# A nanobody interface with a Sphingomonadales DUF2267 protein

The target is a DUF2267 domain-containing protein from Sphingomonadales, possibly a single domain of it: MVGNRSRTYRLHLSSEGTDLFLACHYRLARIARSFIPYGATLSVALLLMGSVDTDELVAELTMPSLKKLVGNEEHYVGASAQLKPFAGAILERIAASDHIDARPTVAKLHVAAIAIMAASEDRALARAFQRLSGAFQQG

The starting binder is a 116-residue nanobody (VHH): QVQLVESGGGLVQPRGSLRLSCAASGFTSSILYMSWYRQAPGKEREMVSTIVITSSFKNYSDSVKGRFTISRDNAKNTVYLHMNSLKPEDTAVYYCNAFTLPESPWGQGTQVTVSS

The predicted pose of the binder on its target:
Amino acid sequence: MVGNRSRTYRLHLSSEGTDLFLACHYRLARIARSFIPYGATLSVALLLMGSVDTDELVAELTMPSLKKLVGNEEHYVGASAQLKPFAGAILERIAASDHIDARPTVAKLHVAAIAIMAASEDRALARAFQRLSGAFQQG
Amino acid sequence: QVQLVESGGGLVQPRGSLRLSCAASGFTSSILYMSWYRQAPGKEREMVSTIVITSSFKNYSDSVKGRFTISRDNAKNTVYLHMNSLKPEDTAVYYCNAFTLPESPWGQGTQVTVSS
Repeated sequence: MVGNRSRTYRLHLSSEGTDLFLACHYRLARIARSFIPYGATLSVALLLMGSVDTDELVAELTMPSLKKLVGNEEHYVGASAQLKPFAGAILERIAASDHIDARPTVAKLHVAAIAIMAASEDRALARAFQRLSGAFQQG
Repeated sequence: QVQLVESGGGLVQPRGSLRLSCAASGFTSSILYMSWYRQAPGKEREMVSTIVITSSFKNYSDSVKGRFTISRDNAKNTVYLHMNSLKPEDTAVYYCNAFTLPESPWGQGTQVTVSS
């Protein structure tokens, strides 16, 4: 069994979604004081989303305006293979709530995570970044 | 020139309410999110609330959740902070911030004083 391997994640973003992702990446890179991989930004975004109460997360995922961050720009980032089952667990928590008519697409989940990260303060980003090696080995 | 114009600060009694406004102008790049921060004497500047402009996602610090509400004008780059159930601990200079990719300017701040 392959442990903490990397895999590629595909993002489907509008230009607004791409700009928001880049804003998150910029902030995280400044906190880290280094050139970080783009996959670290997606990983922090998903970690932060995993900590959001289910009711708040369903509210974000059901906002019609969220789709404005989804679009036709395809971007590929490398991150821990464990990020996929982590995102899957979030989807299962949402499905169990019965407050959502349809299972959100992975694309919607990604942009919700990016929006949550953008609205989070720097110390939350810093704490999530330090957790990356413990939560998702990058090796 | 890029400008953030804050208004609505003042002196208020405990349990009172205020509405702060921040109007953004002069931006050539899209504003991605707007935030309110505050700084009390002798303390570090702290986030109060942020709204992501495109998705309208809103976040609040724990100290203000349930008491403060951030909102925006649909047609303008203007955000409001509706402050209810004010406490002396809310006394601070409140700063508006707008984030674009090339820059993240701050307003000059507006004083909120909650006195007993």

Residues are numbered sequentially along each chain, not by an antibody scheme. The site on the target is mostly helical and comprises three stretches: Glu16 to Arg27, Glu56 to Leu69, and Ala115 to Asp122. It mixes alanines and leucines with charged side chains. The binder's CDR1 and CDR3 loops meet mainly the first stretch, while CDR2 touches all three.

Every structure and binding outcome described here is computed, and none is measured. Each step modifies the current lead, meaning the best design so far, and is judged against it.

## The periphery and CDR2 position 57

In the first step, the binder carrying Thr28→Ile/Ser104→Asn is predicted to underperform the starting design. Position 28 lies in CDR1 and position 104 in CDR3, and neither makes a stable contact with the target before or after the swaps. The contacts do not explain the decline, and the starting design remains the lead.

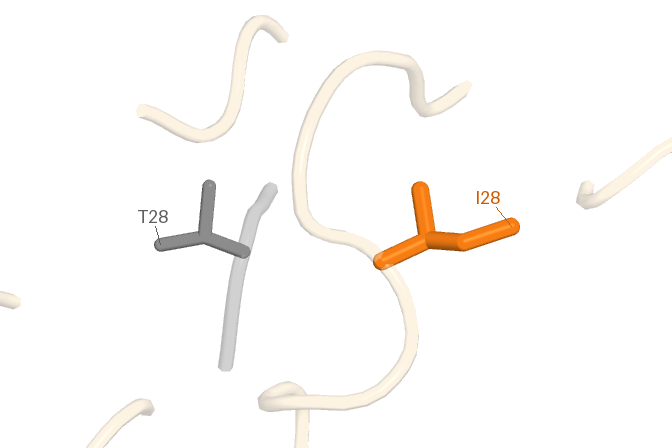
Thr28→Ile, with no target residue near enough to draw; in the close-ups, old side chains are gray, new ones orange and target residues blue. These views use one predicted model apiece and draw its polar contacts as dashes; the description keeps to bonds found in a majority of the models.

The swap Phe57→Tyr can be called a winner for predicted binding. In CDR2, the phenylalanine rests against the target's Glu60, Ala115, Ile116 and Ala119. Tyrosine keeps these contacts and adds a hydrogen bond to the target's Glu56. The likely advantage is that the same ring still covers the nonpolar patch while its new hydroxyl reaches a carboxylate. This design becomes the current lead.

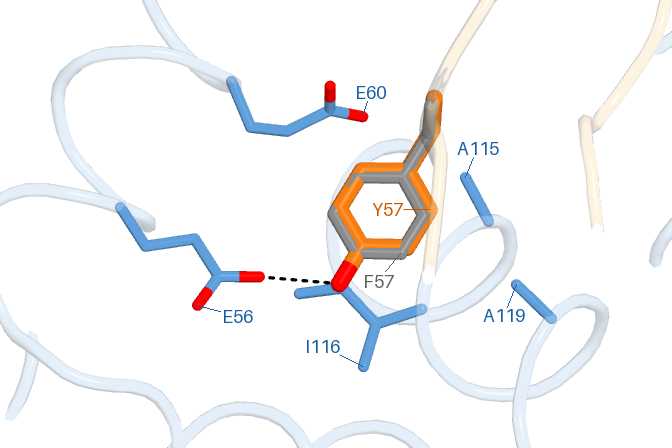
Phe57→Tyr with the target's Glu56, Glu60, Ala115, Ile116 and Ala119.

When Tyr57→Trp is introduced into the current lead, modelled binding declines. Tryptophan lies against the target's Glu56, Glu60, Ala115 and Ile116, but loses the hydrogen bond to Glu56 and the contact with Ala119. The binder's framework residue Met47 picks up a contact with the target's Glu121, without rescuing the design. A larger aromatic ring apparently cannot reproduce the fit of tyrosine, which stays.

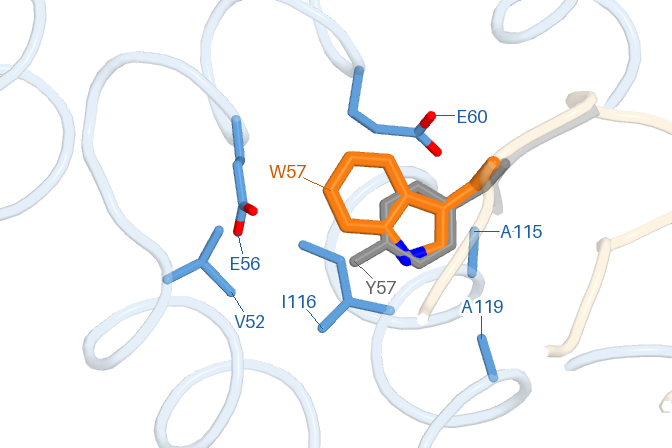
Tyr57→Trp among target residues including Glu56, Glu60, Ala115, Ile116 and Ala119.

The computed reading of Thr54→Val/Tyr57→Arg is a probable loss in affinity. Val54, also in CDR2, touches the target's Glu16, Lys68 and Leu69 just as threonine does. Arg57 forms salt bridges with the target's Glu56 and Glu60 but no longer reaches Ala119, and the binder's Val52 shifts its contact from Ala115 to Ala119. Charge pairing may be poor compensation for the ring, although the swaps cannot be separated here. Neither is kept from this step.

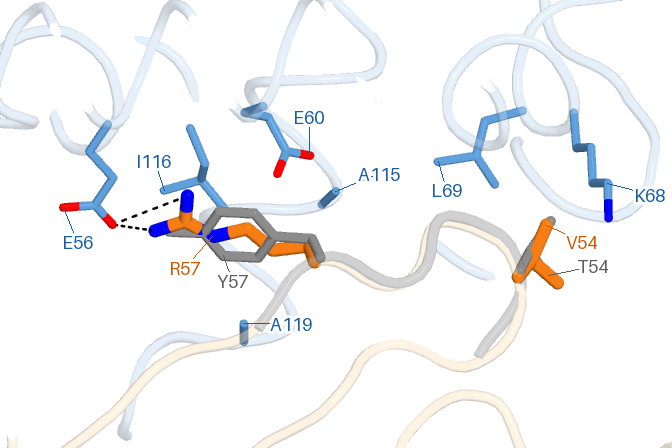
Thr54→Val/Tyr57→Arg with the target's Glu56, Glu60, Lys68, Leu69, Ala115, Ile116 and Ala119.

With Leu32→Gly/Tyr57→Asn, predicted affinity falls steeply. In the current lead, Leu32 of CDR1 sits against the target's Asp19 and Leu20. Glycine removes that side chain, while asparagine replaces the ring at 57 with a short polar group. The variant has no reliably modelled binding mode, so its contacts cannot be read. Losing nonpolar surface in two loops is a plausible cause.

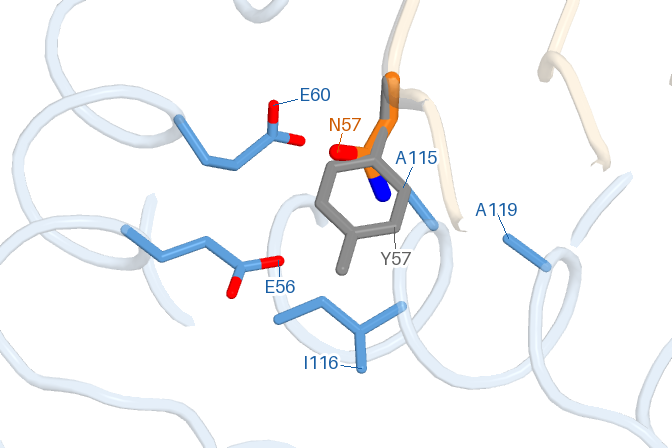
Tyr57→Asn, laid onto the earlier design's pose, with the target's Glu56, Glu60, Ala115, Ile116 and Ala119.

The variant Tyr57→Asn/Phe99→Gly is classed by the prediction as strongly affinity-lowering. Phe99 of CDR3 ordinarily lies against the target's Ala23, Tyr26 and Arg27, a helical surface well suited to a flat ring. With both aromatics removed, the binder cannot be placed with confidence. Because this step and the previous one share Asn57, neither isolates the cost of its glycine. The lead is unchanged.

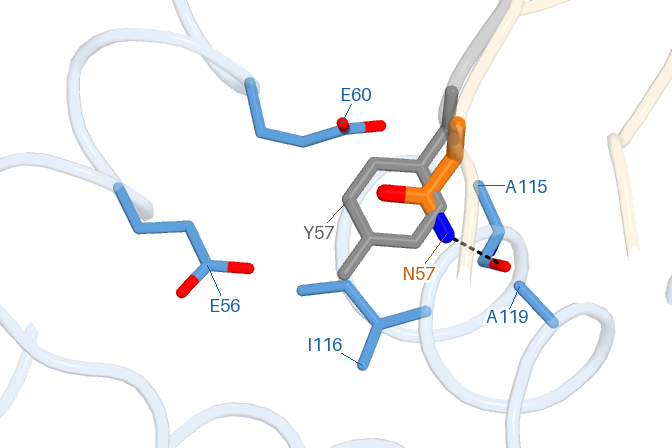
Tyr57→Asn with the target's Glu56, Glu60, Ala115, Ile116 and Ala119.

## Across the CDR1 and CDR2 face

The binder carrying Ser56→Arg is predicted to underperform the current lead by a wide margin. Serine at this CDR2 position only grazes the target's Met63 and Ser65, and arginine does the same. The contact between the binder's Met47 and the target's Glu121 reappears. Nothing in these contacts accounts for so large a drop, and serine is retained.

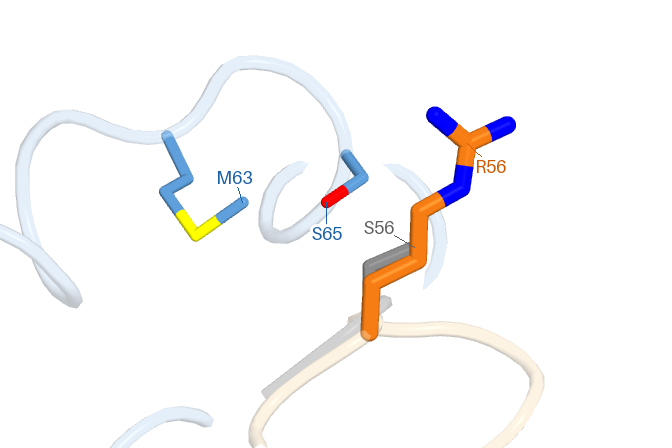
Ser56→Arg beside the target's Met63 and Ser65.

The swap Leu32→Lys comes out a loser for predicted binding. Lysine forms a salt bridge with the target's Asp19 but gives up the contact with Leu20. In CDR3, the binder's Leu101 also loses touch with the target's Leu22 and Ala23. An exposed ion pair, which competes with water, is probably worth less than the nonpolar packing it displaces along this helix. Leucine stays.

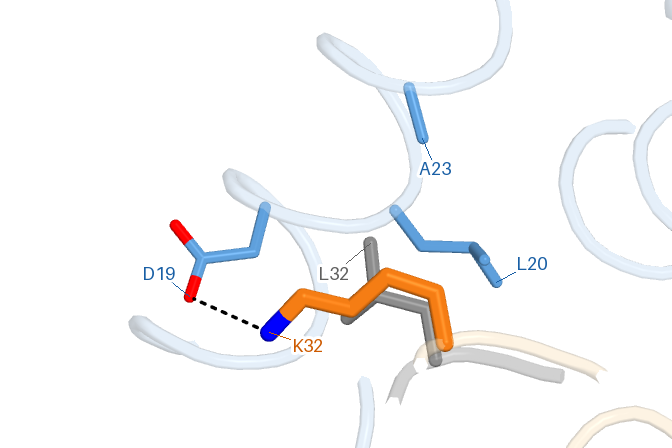
Leu32→Lys with the target's Asp19, Leu20 and Ala23.

When Tyr33→Met is introduced, modelled binding declines sharply. In the current lead, this CDR1 tyrosine hydrogen-bonds to the target's Arg27 and rests on Ala118, linking two stretches of the site. Methionine has neither the hydroxyl nor the rigid ring, and the variant yields no dependable complex. This single swap shows that the prediction relies on Tyr33, though not which of its features matters more.

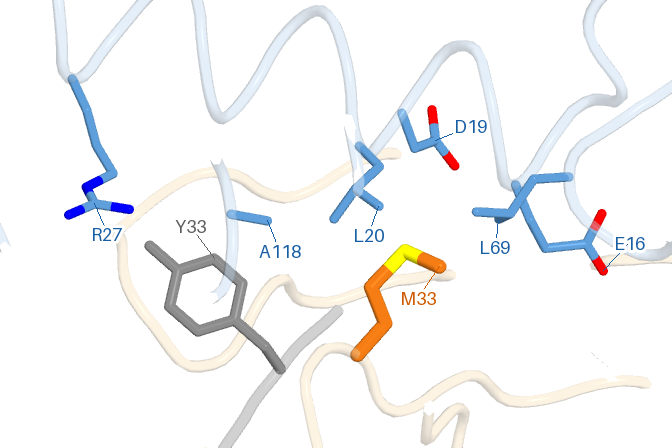
Tyr33→Met with the target's Glu16, Asp19, Leu20, Arg27, Leu69 and Ala118.

The computed reading of Thr50→Trp/Ser55→Thr is a probable large loss in affinity. In the current lead's CDR2, Thr50 touches the target's Ala119, while Ser55 makes a backbone hydrogen bond with Ser65 and lies against Leu66 and Leu69. Both swaps add bulk, and no convincing bound arrangement emerges. Crowding by tryptophan is a reasonable suspicion, but the added methyl at 55 could also contribute. Both are discarded.

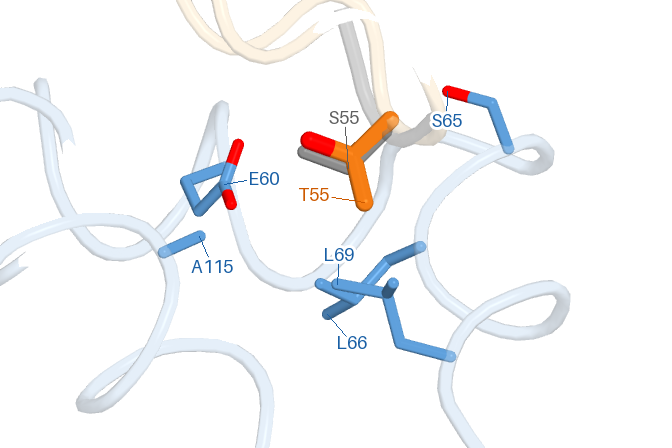
Ser55→Thr, laid onto the earlier design's pose, with the target's Glu60, Ser65, Leu66, Leu69 and Ala115.

With Tyr57→Val, predicted affinity falls. Valine still touches the target's Glu60, Ala115 and Ile116, but loses Ala119 and cannot hydrogen-bond to Glu56. The binder's Val52 gains a contact with Ala119, while its Leu101 loses the target's Leu22. Hydrophobic character alone seems insufficient at 57, and tyrosine is kept.

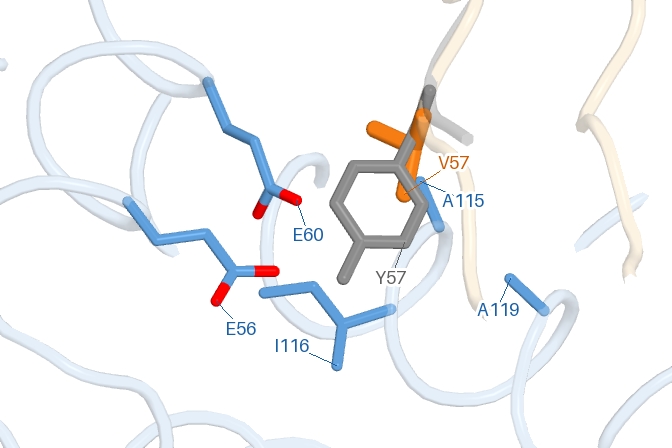
Tyr57→Val with the target's Glu56, Glu60, Ala115, Ile116 and Ala119.

## The CDR3 flank and the surroundings of target Ala119

The variant Thr54→Val/Ser104→Arg is classed by the prediction as affinity-enhancing. Val54 keeps threonine's contacts with the target's Glu16, Lys68 and Leu69, exchanging a hydroxyl for a methyl that may suit the leucine better. Arg104 reaches the target's Arg27, whereas serine has no stable partner. Their like charges would normally repel, although arginines can stack against one another. The binder's Met47 and Leu101 also gain contacts with the target's Glu121 and Asp19, respectively. Neither swap is tested alone, so the credit belongs to the pair, and both enter the current lead.

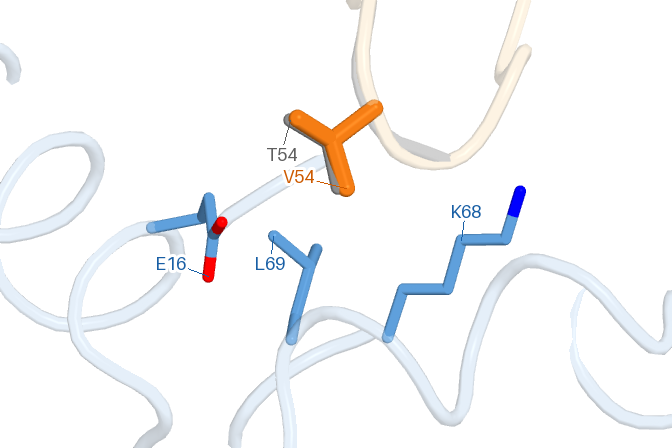
Thr54→Val with the target's Glu16, Lys68 and Leu69.

The binder carrying Asn59→Ser is predicted to roughly match the current lead. Asparagine at this CDR2 position touches the target's Ala119 and hydrogen-bonds to its backbone. Serine keeps the contact without the bond, which suggests that the bond contributes little. With no clear gain, Asn59 is retained.

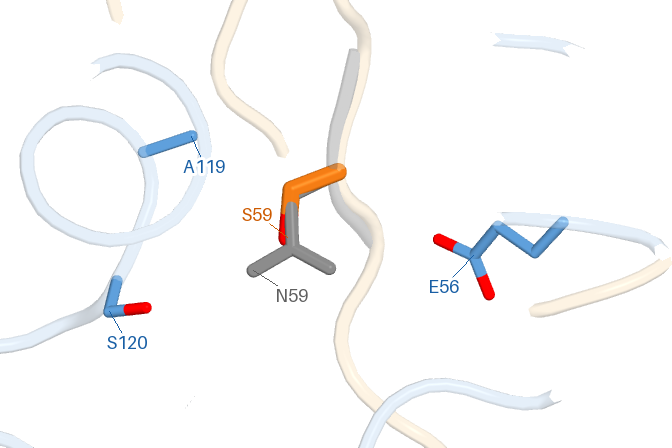
Asn59→Ser with the target's Glu56, Ala119 and Ser120.

The pair Tyr57→Met/Asn59→Ser counts as a loser for predicted binding. Here Ser59 does hydrogen-bond to the backbone of the target's Ala119. Met57 touches Glu60, Ala115 and Ile116 but lacks tyrosine's bond to Glu56 and its contact with Ala119, and the binder's Val52 again trades Ala115 for Ala119. Since Ser59 alone is about neutral, methionine is the likelier cause. The lead is unchanged.

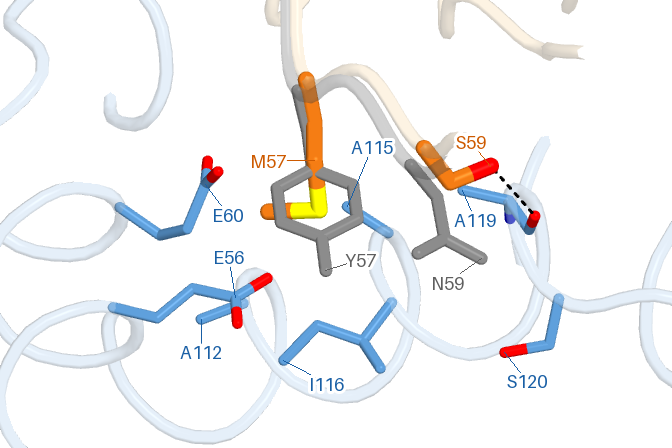
Tyr57→Met/Asn59→Ser among target residues including Glu56, Glu60, Ala115, Ile116, Ala119 and Ser120.

When Thr50→Tyr is introduced, modelled binding declines severely. A large ring replaces the compact threonine that meets the target's Ala119, and the complex can no longer be modelled with confidence. Together with the earlier variant containing Trp50, this suggests that the position has little room for an aromatic side chain. Threonine stays.

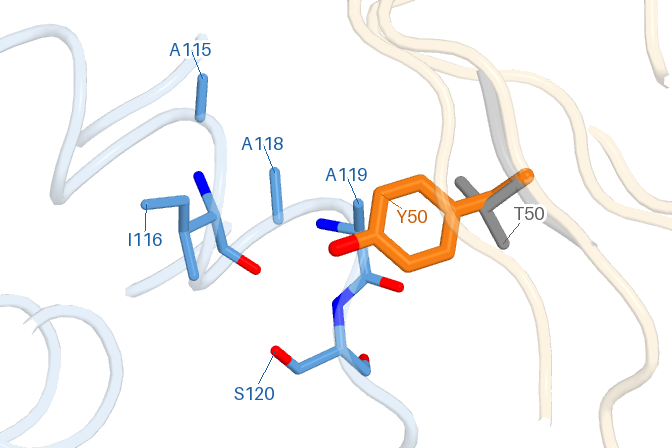
Thr50→Tyr, laid onto the earlier design's pose, with the target's Ala115, Ile116, Ala118, Ala119 and Ser120.

## The interface as a whole

The best design carries Thr54→Val/Phe57→Tyr/Ser104→Arg. It is predicted to bind far better than the starting nanobody, and its interface is modelled with confidence.

Its sequence is: QVQLVESGGGLVQPRGSLRLSCAASGFTSSILYMSWYRQAPGKEREMVSTIVIVSSYKNYSDSVKGRFTISRDNAKNTVYLHMNSLKPEDTAVYYCNAFTLPERPWGQGTQVTVSS

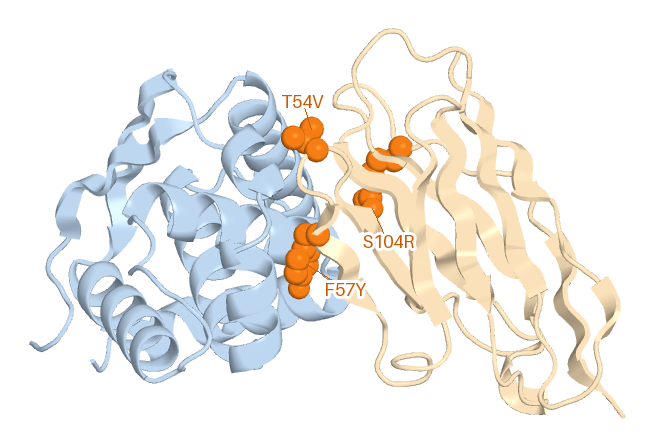
The final complex, with the target pale blue, the binder pale orange and side chains that differ from the start as orange spheres.

The predictions favor tyrosine at binder position 57, where the ring covers the target's Ala115, Ile116 and Ala119 and the hydroxyl reaches Glu56. They also favor Tyr33 between the target's Arg27 and Ala118, a nonpolar Leu32 against Leu20, and compact residues facing Ala119: threonine at 50, and asparagine or serine at 59. Val54 and Arg104 are favored as a pair. The binder's Val52, Ser55, Phe99 and Leu101 also carry the modelled interface, although none is varied alone.

The predictions argue against aromatic bulk at 50, arginine at 56, methionine at 33, and every tested replacement of Tyr57. They also caution against trading packing for charge, since the variants that form salt bridges from 32 or 57 both fare worse. This target appears to want closely fitted nonpolar contacts, supplemented by well-placed tyrosine hydrogen bonds.